A methionine on a target loop sits at the heart of this site, with hydrophobic side chains and exposed backbone around it. The target is an NlpC/P60 domain-containing protein from the Parcubacteria group, and the binder is an 83-residue miniprotein. All structures and binding changes here are computed predictions, not laboratory observations.

Target sequence: MIFNLIRGQEGTFIFRNLFAKLDNGAGAEVDLLDNGRLGCAVSLSGILLLNGLIGGMHATVDSTEKDMLKNGWAELEPGKDWLNTPWQEIKPLLKNKIGAVIVWEKQTDKEGIEYSHIGFYADDDFAISNDSATHRMPMKHHITFGLPGHTGFRRIEKIYWHPSLNNE

Starting binder: SDEFDKIEVDEGLSEPAATLLKAQTLLAQKAQKGQANADESRAELSELIKPFSPEVRKALMQSFNDFIDMVKRILALMKEAAQ

The two are predicted to dock like this:
Amino acid sequence: MIFNLIRGQEGTFIFRNLFAKLDNGAGAEVDLLDNGRLGCAVSLSGILLLNGLIGGMHATVDSTEKDMLKNGWAELEPGKDWLNTPWQEIKPLLKNKIGAVIVWEKQTDKEGIEYSHIGFYADDDFAISNDSATHRMPMKHHITFGLPGHTGFRRIEKIYWHPSLNNE
Amino acid sequence: SDEFDKIEVDEGLSEPAATLLKAQTLLAQKAQKGQANADESRAELSELIKPFSPEVRKALMQSFNDFIDMVKRILALMKEAAQ
């Protein structure tokens, strides 16, 4: 079930940025979903909600994680130093765990604003998460956005699993 | 509407974003239970967003219609997987 939902969101415009003008249409256009930091959480929580695995949709990673924990999700190996674990050592831990939820390390933009990121493990070396910067839609990509040293490389910070998915 | 008011959303959202997220959550909850009606959900959102400017209302309704299309696509994939 969840395999098809994860693949089905790839390449859709459903979770795009929301732009509106303030000041009764006279002002500059503002992204009401705040430059895409809200898009990854909205897309993931929407899929989870349609599967009955979360209580609501959320615009932030933090609120998504909190609601996931209330709804039977648990961290895989709590306390593990994922950030300093190479992907090749992580990959065996995700065998048969398509649909695990990945939280990537926070990144800071040029203005000092921190961004979290969240998505689904999609088997092999891949994840699906919202690409709000370029495509503004969920995209399948390498799990760490490339190898260490490559532009865009981003480490895994946490992994969540839901026991109901063990028999899928 | 009472169901709408009970939905908790992220703190710090603008009122238009919070309204949209609540409406999306309600539709997805109903869809998960097989109880969603797109026309009713559009009508409810249209009423709730009346205090916003015309440009904000247009953007919110466009985003909500896109969300309805995603829900329909996801539900169709779930039906195929069940066969």

That methionine, Met57, meets binder Leu21, Gln24 and Thr25 from helix 2 and Phe67 from helix 4. Each mutant is made from, and compared with, the incumbent, the best binder so far.

What happens on swapping glutamine 32 to arginine, glutamate 55 to leucine and phenylalanine 67 to methionine?

Prediction: The effect is negative. On helix 2, Arg32 keeps glutamine's contacts with target Leu50 and Gly52. On helix 4, Met67 still meets target Phe15 and Met57, while Leu55 gives up target Lys21 and only grazes Glu29. The binder shifts, and its Leu21 loses Met57. No single swap can be blamed.

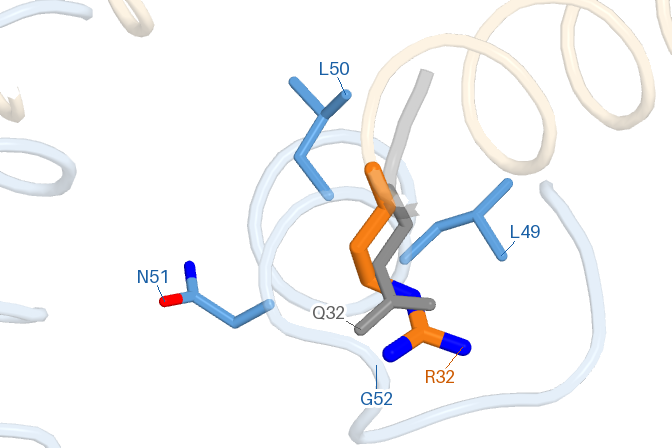
Glutamine 32 (gray, old) to arginine (orange, new), with target Leu49, Leu50, Asn51 and Gly52 in blue. In every panel, a dashed line is a polar contact in that particular model; only those that persist from model to model count as bonds in the text.

How does the binder respond to aspartate 10 to glutamate?

Prediction: The effect is about neutral, and the incumbent stays. Both versions of this loop residue hydrogen-bond to the backbone of target Ala59 and Thr60. The longer glutamate, in a shifted pose, touches Thr60 and Ser63 but no longer bonds to their side chains.

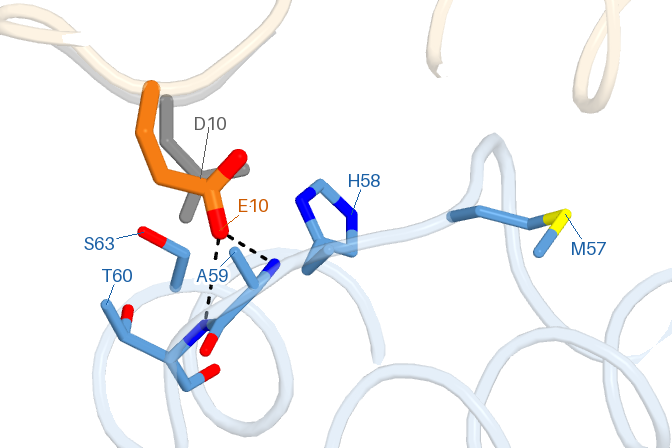
Aspartate 10 to glutamate, with target Met57, His58, Ala59, Thr60 and Ser63.

What follows from leucine 21 to tyrosine?

Prediction: A negative effect. Tyrosine keeps leucine's contacts with target Met57, His58 and Ala59, reaches Val42 and hydrogen-bonds to the Met57 backbone. These gains do not explain the result, though the binder moves, perhaps to accommodate the ring.

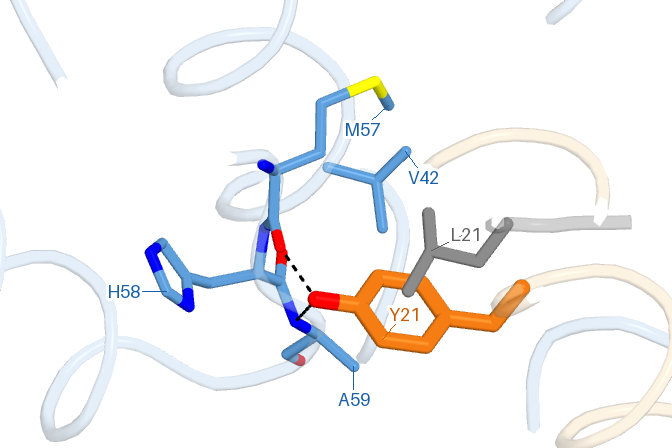
Leucine 21 to tyrosine, with target Val42, Met57, His58 and Ala59.

And leucine 21 to aspartate?

Prediction: The effect is strongly negative. Leucine lies against target Met57, His58 and Ala59, whereas the mutant cannot be placed reliably. Burying a charge in this largely nonpolar spot is probably costly.

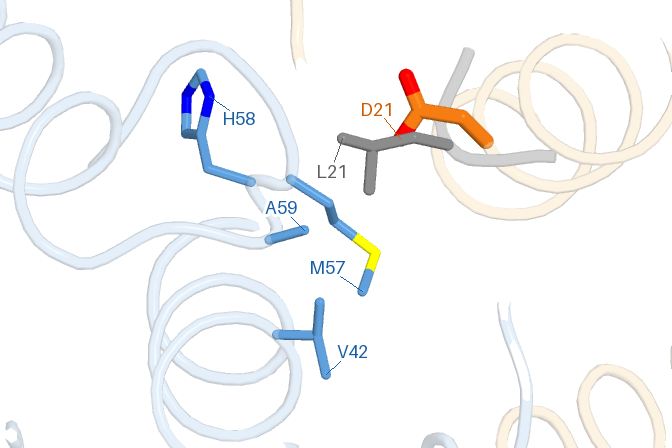
Leucine 21 to aspartate, with target Val42, Met57, His58 and Ala59.

What comes of methionine 70 to tyrosine, on helix 4?

Prediction: This swap has a negative effect. Methionine rests on target Ile14, and with tyrosine the binding arrangement becomes uncertain. There may be too little room for a rigid ring.

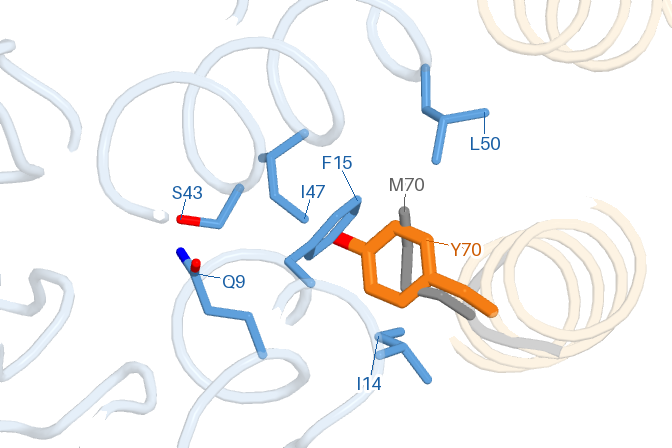
Methionine 70 to tyrosine, with target Gln9, Ile14, Phe15, Ser43, Ile47 and Leu50.

How does threonine 25 to tryptophan fare?

Prediction: The effect is positive, and this mutant becomes the incumbent. Threonine touches target Gly56 and hydrogen-bonds to the Met57 backbone. Tryptophan gives up that bond but spreads across Leu49, Gly56 and Met57. Glycine leaves backbone exposed, and covering it with a broad ring plausibly outweighs the lost bond. Elsewhere, binder Pro16, Asp66 and Met70 gain contacts, while Gln29 loses target Leu49.

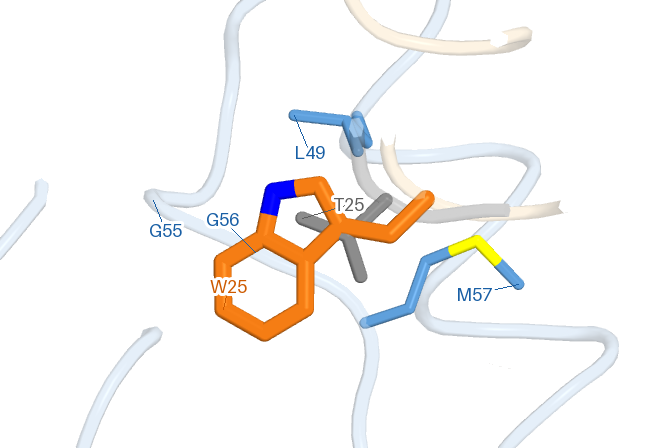
Threonine 25 to tryptophan, with target Leu49, Gly55, Gly56 and Met57.

What results from combining leucine 20 to phenylalanine, proline 51 to methionine and phenylalanine 67 to tryptophan?

Prediction: A strongly negative effect, with no dependable pose. In the incumbent, Leu20 on helix 2 brushes target Leu18, Pro51 sits in a loop without lasting target contact, and Phe67 leans on target Met57. Larger rings might crowd the interface, or losing proline might loosen the loop, but these causes cannot be separated.

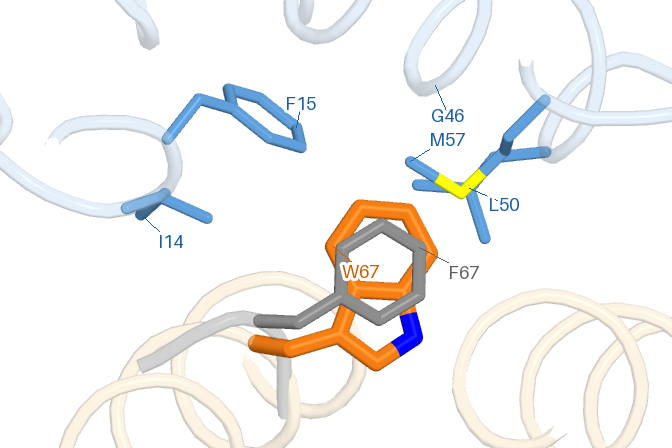
Phenylalanine 67 to tryptophan, with target Ile14, Phe15, Gly46, Leu50 and Met57.

What does serine 53 to glutamine do, in a binder loop?

Prediction: The effect is essentially neutral, so serine stays. Serine skims target Lys21 and Asn24, while glutamine reaches Leu22 and bonds to the Asp23 backbone. Restraining a flexible side chain may cost about what these contacts return.

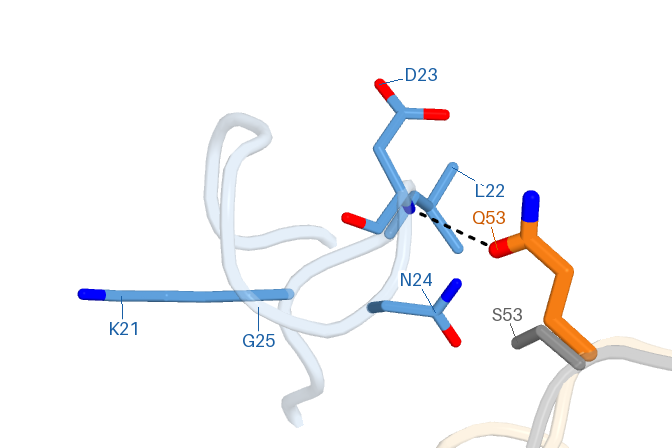
Serine 53 to glutamine, with target Lys21 through Gly25.

What about serine 14 to tyrosine?

Prediction: Here the effect is strongly negative, and the mutant's placement is unresolved. This loop serine hardly reaches target Leu32, so lost contacts explain little. The loop may need a small residue to hold its shape.

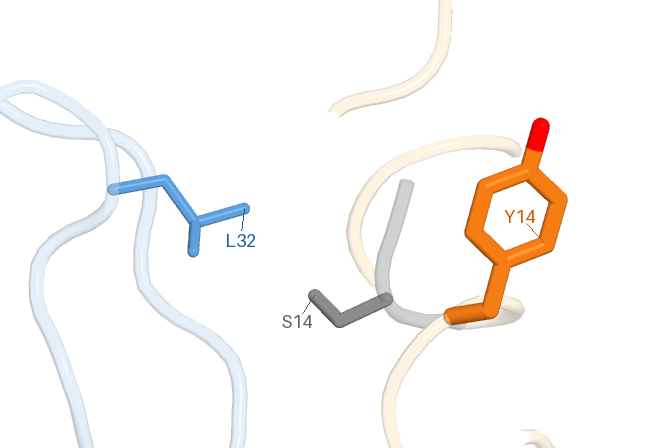
Serine 14 to tyrosine, with target Leu32.

How does aspartate 10 to glutamate fare now that the binder carries Trp25?

Prediction: The effect is strongly negative. Aspartate bonds to target Ser63 and the backbone of Ala59 and Thr60, while the glutamate mutant has no trustworthy pose. The earlier, neutral swap comes with a shift that Trp25 may no longer allow. A swap's tolerance can depend on the rest of the binder.

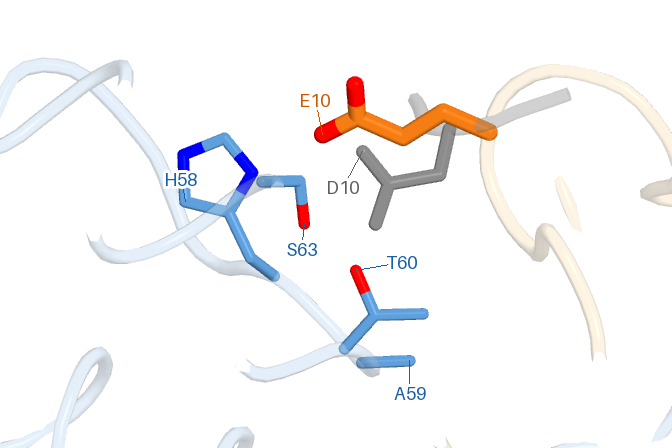
Aspartate 10 to glutamate, with target His58, Ala59, Thr60 and Ser63.

What happens with aspartate 10 to isoleucine, tryptophan 25 to valine and glutamine 32 to threonine together?

Prediction: Their joint effect is strongly negative, and no reliable complex emerges. Isoleucine cannot make aspartate's side-chain hydrogen bonds, valine offers less surface than tryptophan, and threonine may fall short of target Leu50 and Gly52. Any of these could contribute.

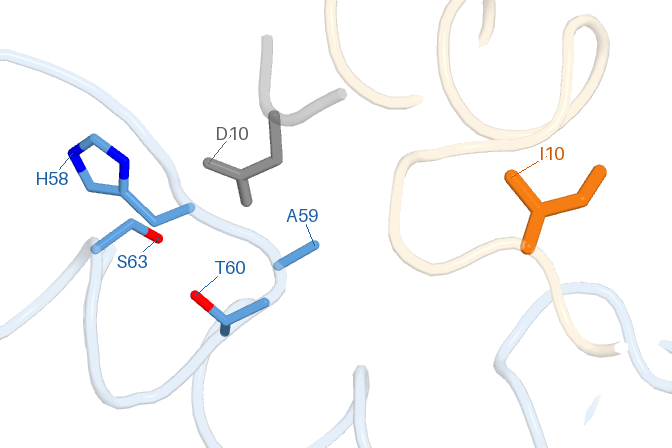
Aspartate 10 to isoleucine, overlaid on the earlier design's pose, with target His58, Ala59, Thr60 and Ser63.

What is expected of leucine 21 to serine?

Prediction: A strongly negative effect. Leucine now nestles against target Val42 and Met57, and serine leaves the binder's position in doubt. Taken with tyrosine and aspartate, this suggests a need for a medium-sized hydrophobic side chain.

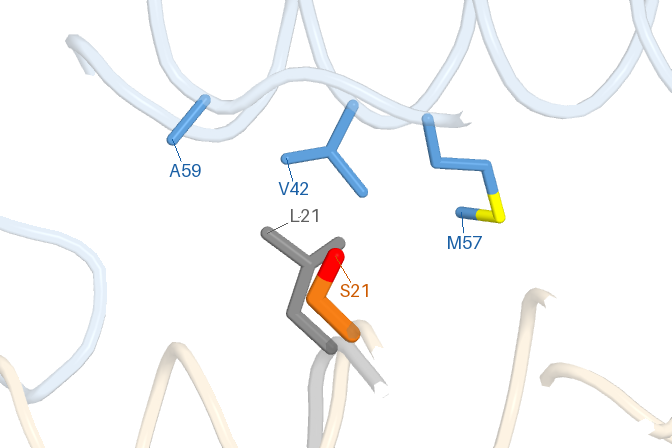
Leucine 21 to serine, overlaid on the earlier design's pose, with target Val42, Met57 and Ala59.

What does tryptophan 25 to valine do alone?

Prediction: Its effect is strongly negative. Valine still touches target Leu49 and Met57 but leaves Gly56, and binder Asp10 and Gln32 rearrange their contacts. This supports the inference that the ring's broad coverage matters. The swap could account for the triple mutant's decline, though that does not clear its two companions.

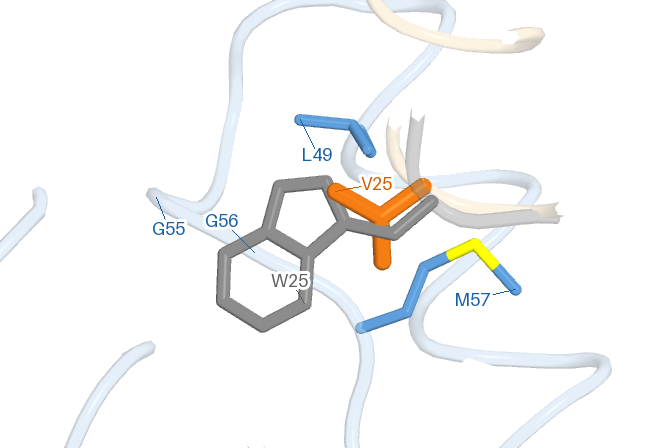
Tryptophan 25 to valine, with target Leu49, Gly55, Gly56 and Met57.

How do glutamine 24 to methionine, serine 63 to glutamate and alanine 81 to glutamate fare together?

Prediction: The effect is positive, and all three pass into the incumbent. Met24 keeps target Met57 and adds Phe15, suitable partners for a nonpolar chain. On helix 4, Glu63 settles against target Leu18, which serine only grazes. Where alanine scarcely reaches target Asn4, Glu81 touches Met1 and Phe3 and hydrogen-bonds to Asn4 and the backbone of Phe3 and Asn4. Binder Glu55 also gains target Ala20 and Lys21, while binder Ile74 and Met78 lose target Leu5. The credit belongs to the set.

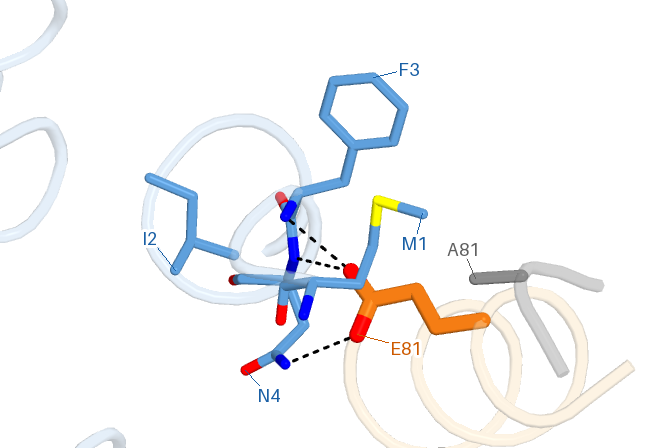
Alanine 81 to glutamate, with target Met1, Ile2, Phe3 and Asn4.

What comes of methionine 70 to serine?

Prediction: A positive effect makes this mutant the incumbent. Methionine touches target Gln9 and Ile14, whereas serine sits against Thr12 and Phe13 and hydrogen-bonds to the Phe13 backbone. Binder Asp66 gains a salt bridge with target Arg16. A small polar residue may let helix 4 approach this loop more closely, which also fits tyrosine's negative result.

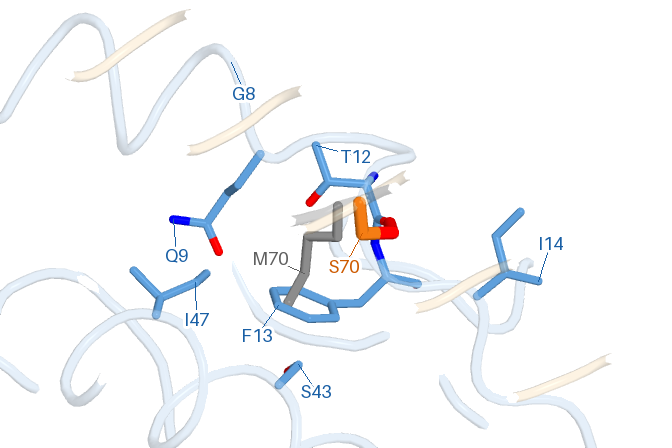
Methionine 70 to serine, with target Gly8, Gln9, Thr12, Phe13, Ile14, Ser43 and Ile47.

This mutant is the best overall, carrying Met24, Trp25, Glu63, Ser70 and Glu81. Relative to the start, the predicted effect is strongly positive, and the interface is modelled with confidence.

Final binder: SDEFDKIEVDEGLSEPAATLLKAMWLLAQKAQKGQANADESRAELSELIKPFSPEVRKALMQEFNDFIDSVKRILALMKEEAQ

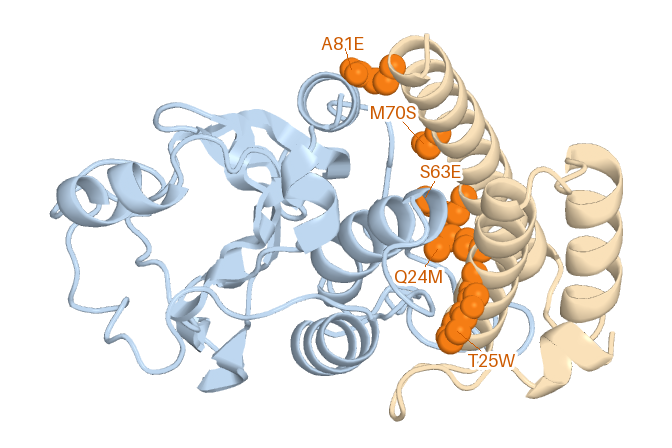
The final complex, with the target pale blue, the binder pale orange and side chains that differ from the start as orange spheres.

The predictions favor hydrophobic cover around target Met57: leucine at binder position 21 and a broad ring at 25 that also spans target Gly56, accompanied by Met24 and Phe67. Binder Ala28, Val71 and Ile74 extend this surface over target Leu50, though none is varied. They also favor short polar side chains facing target backbone: aspartate at 10 beside Ala59 and Thr60, and serine at 70 beside Phe13. In the final model, binder Glu63 and Asp66 pair with target Arg16, and Glu81 meets the target's amino terminus, although their individual worth is untested. The predictions argue against tyrosine or small polar and charged residues at 21, valine at 25, bulky rings at 14 or 70, and a longer acid at 10 once Trp25 is present.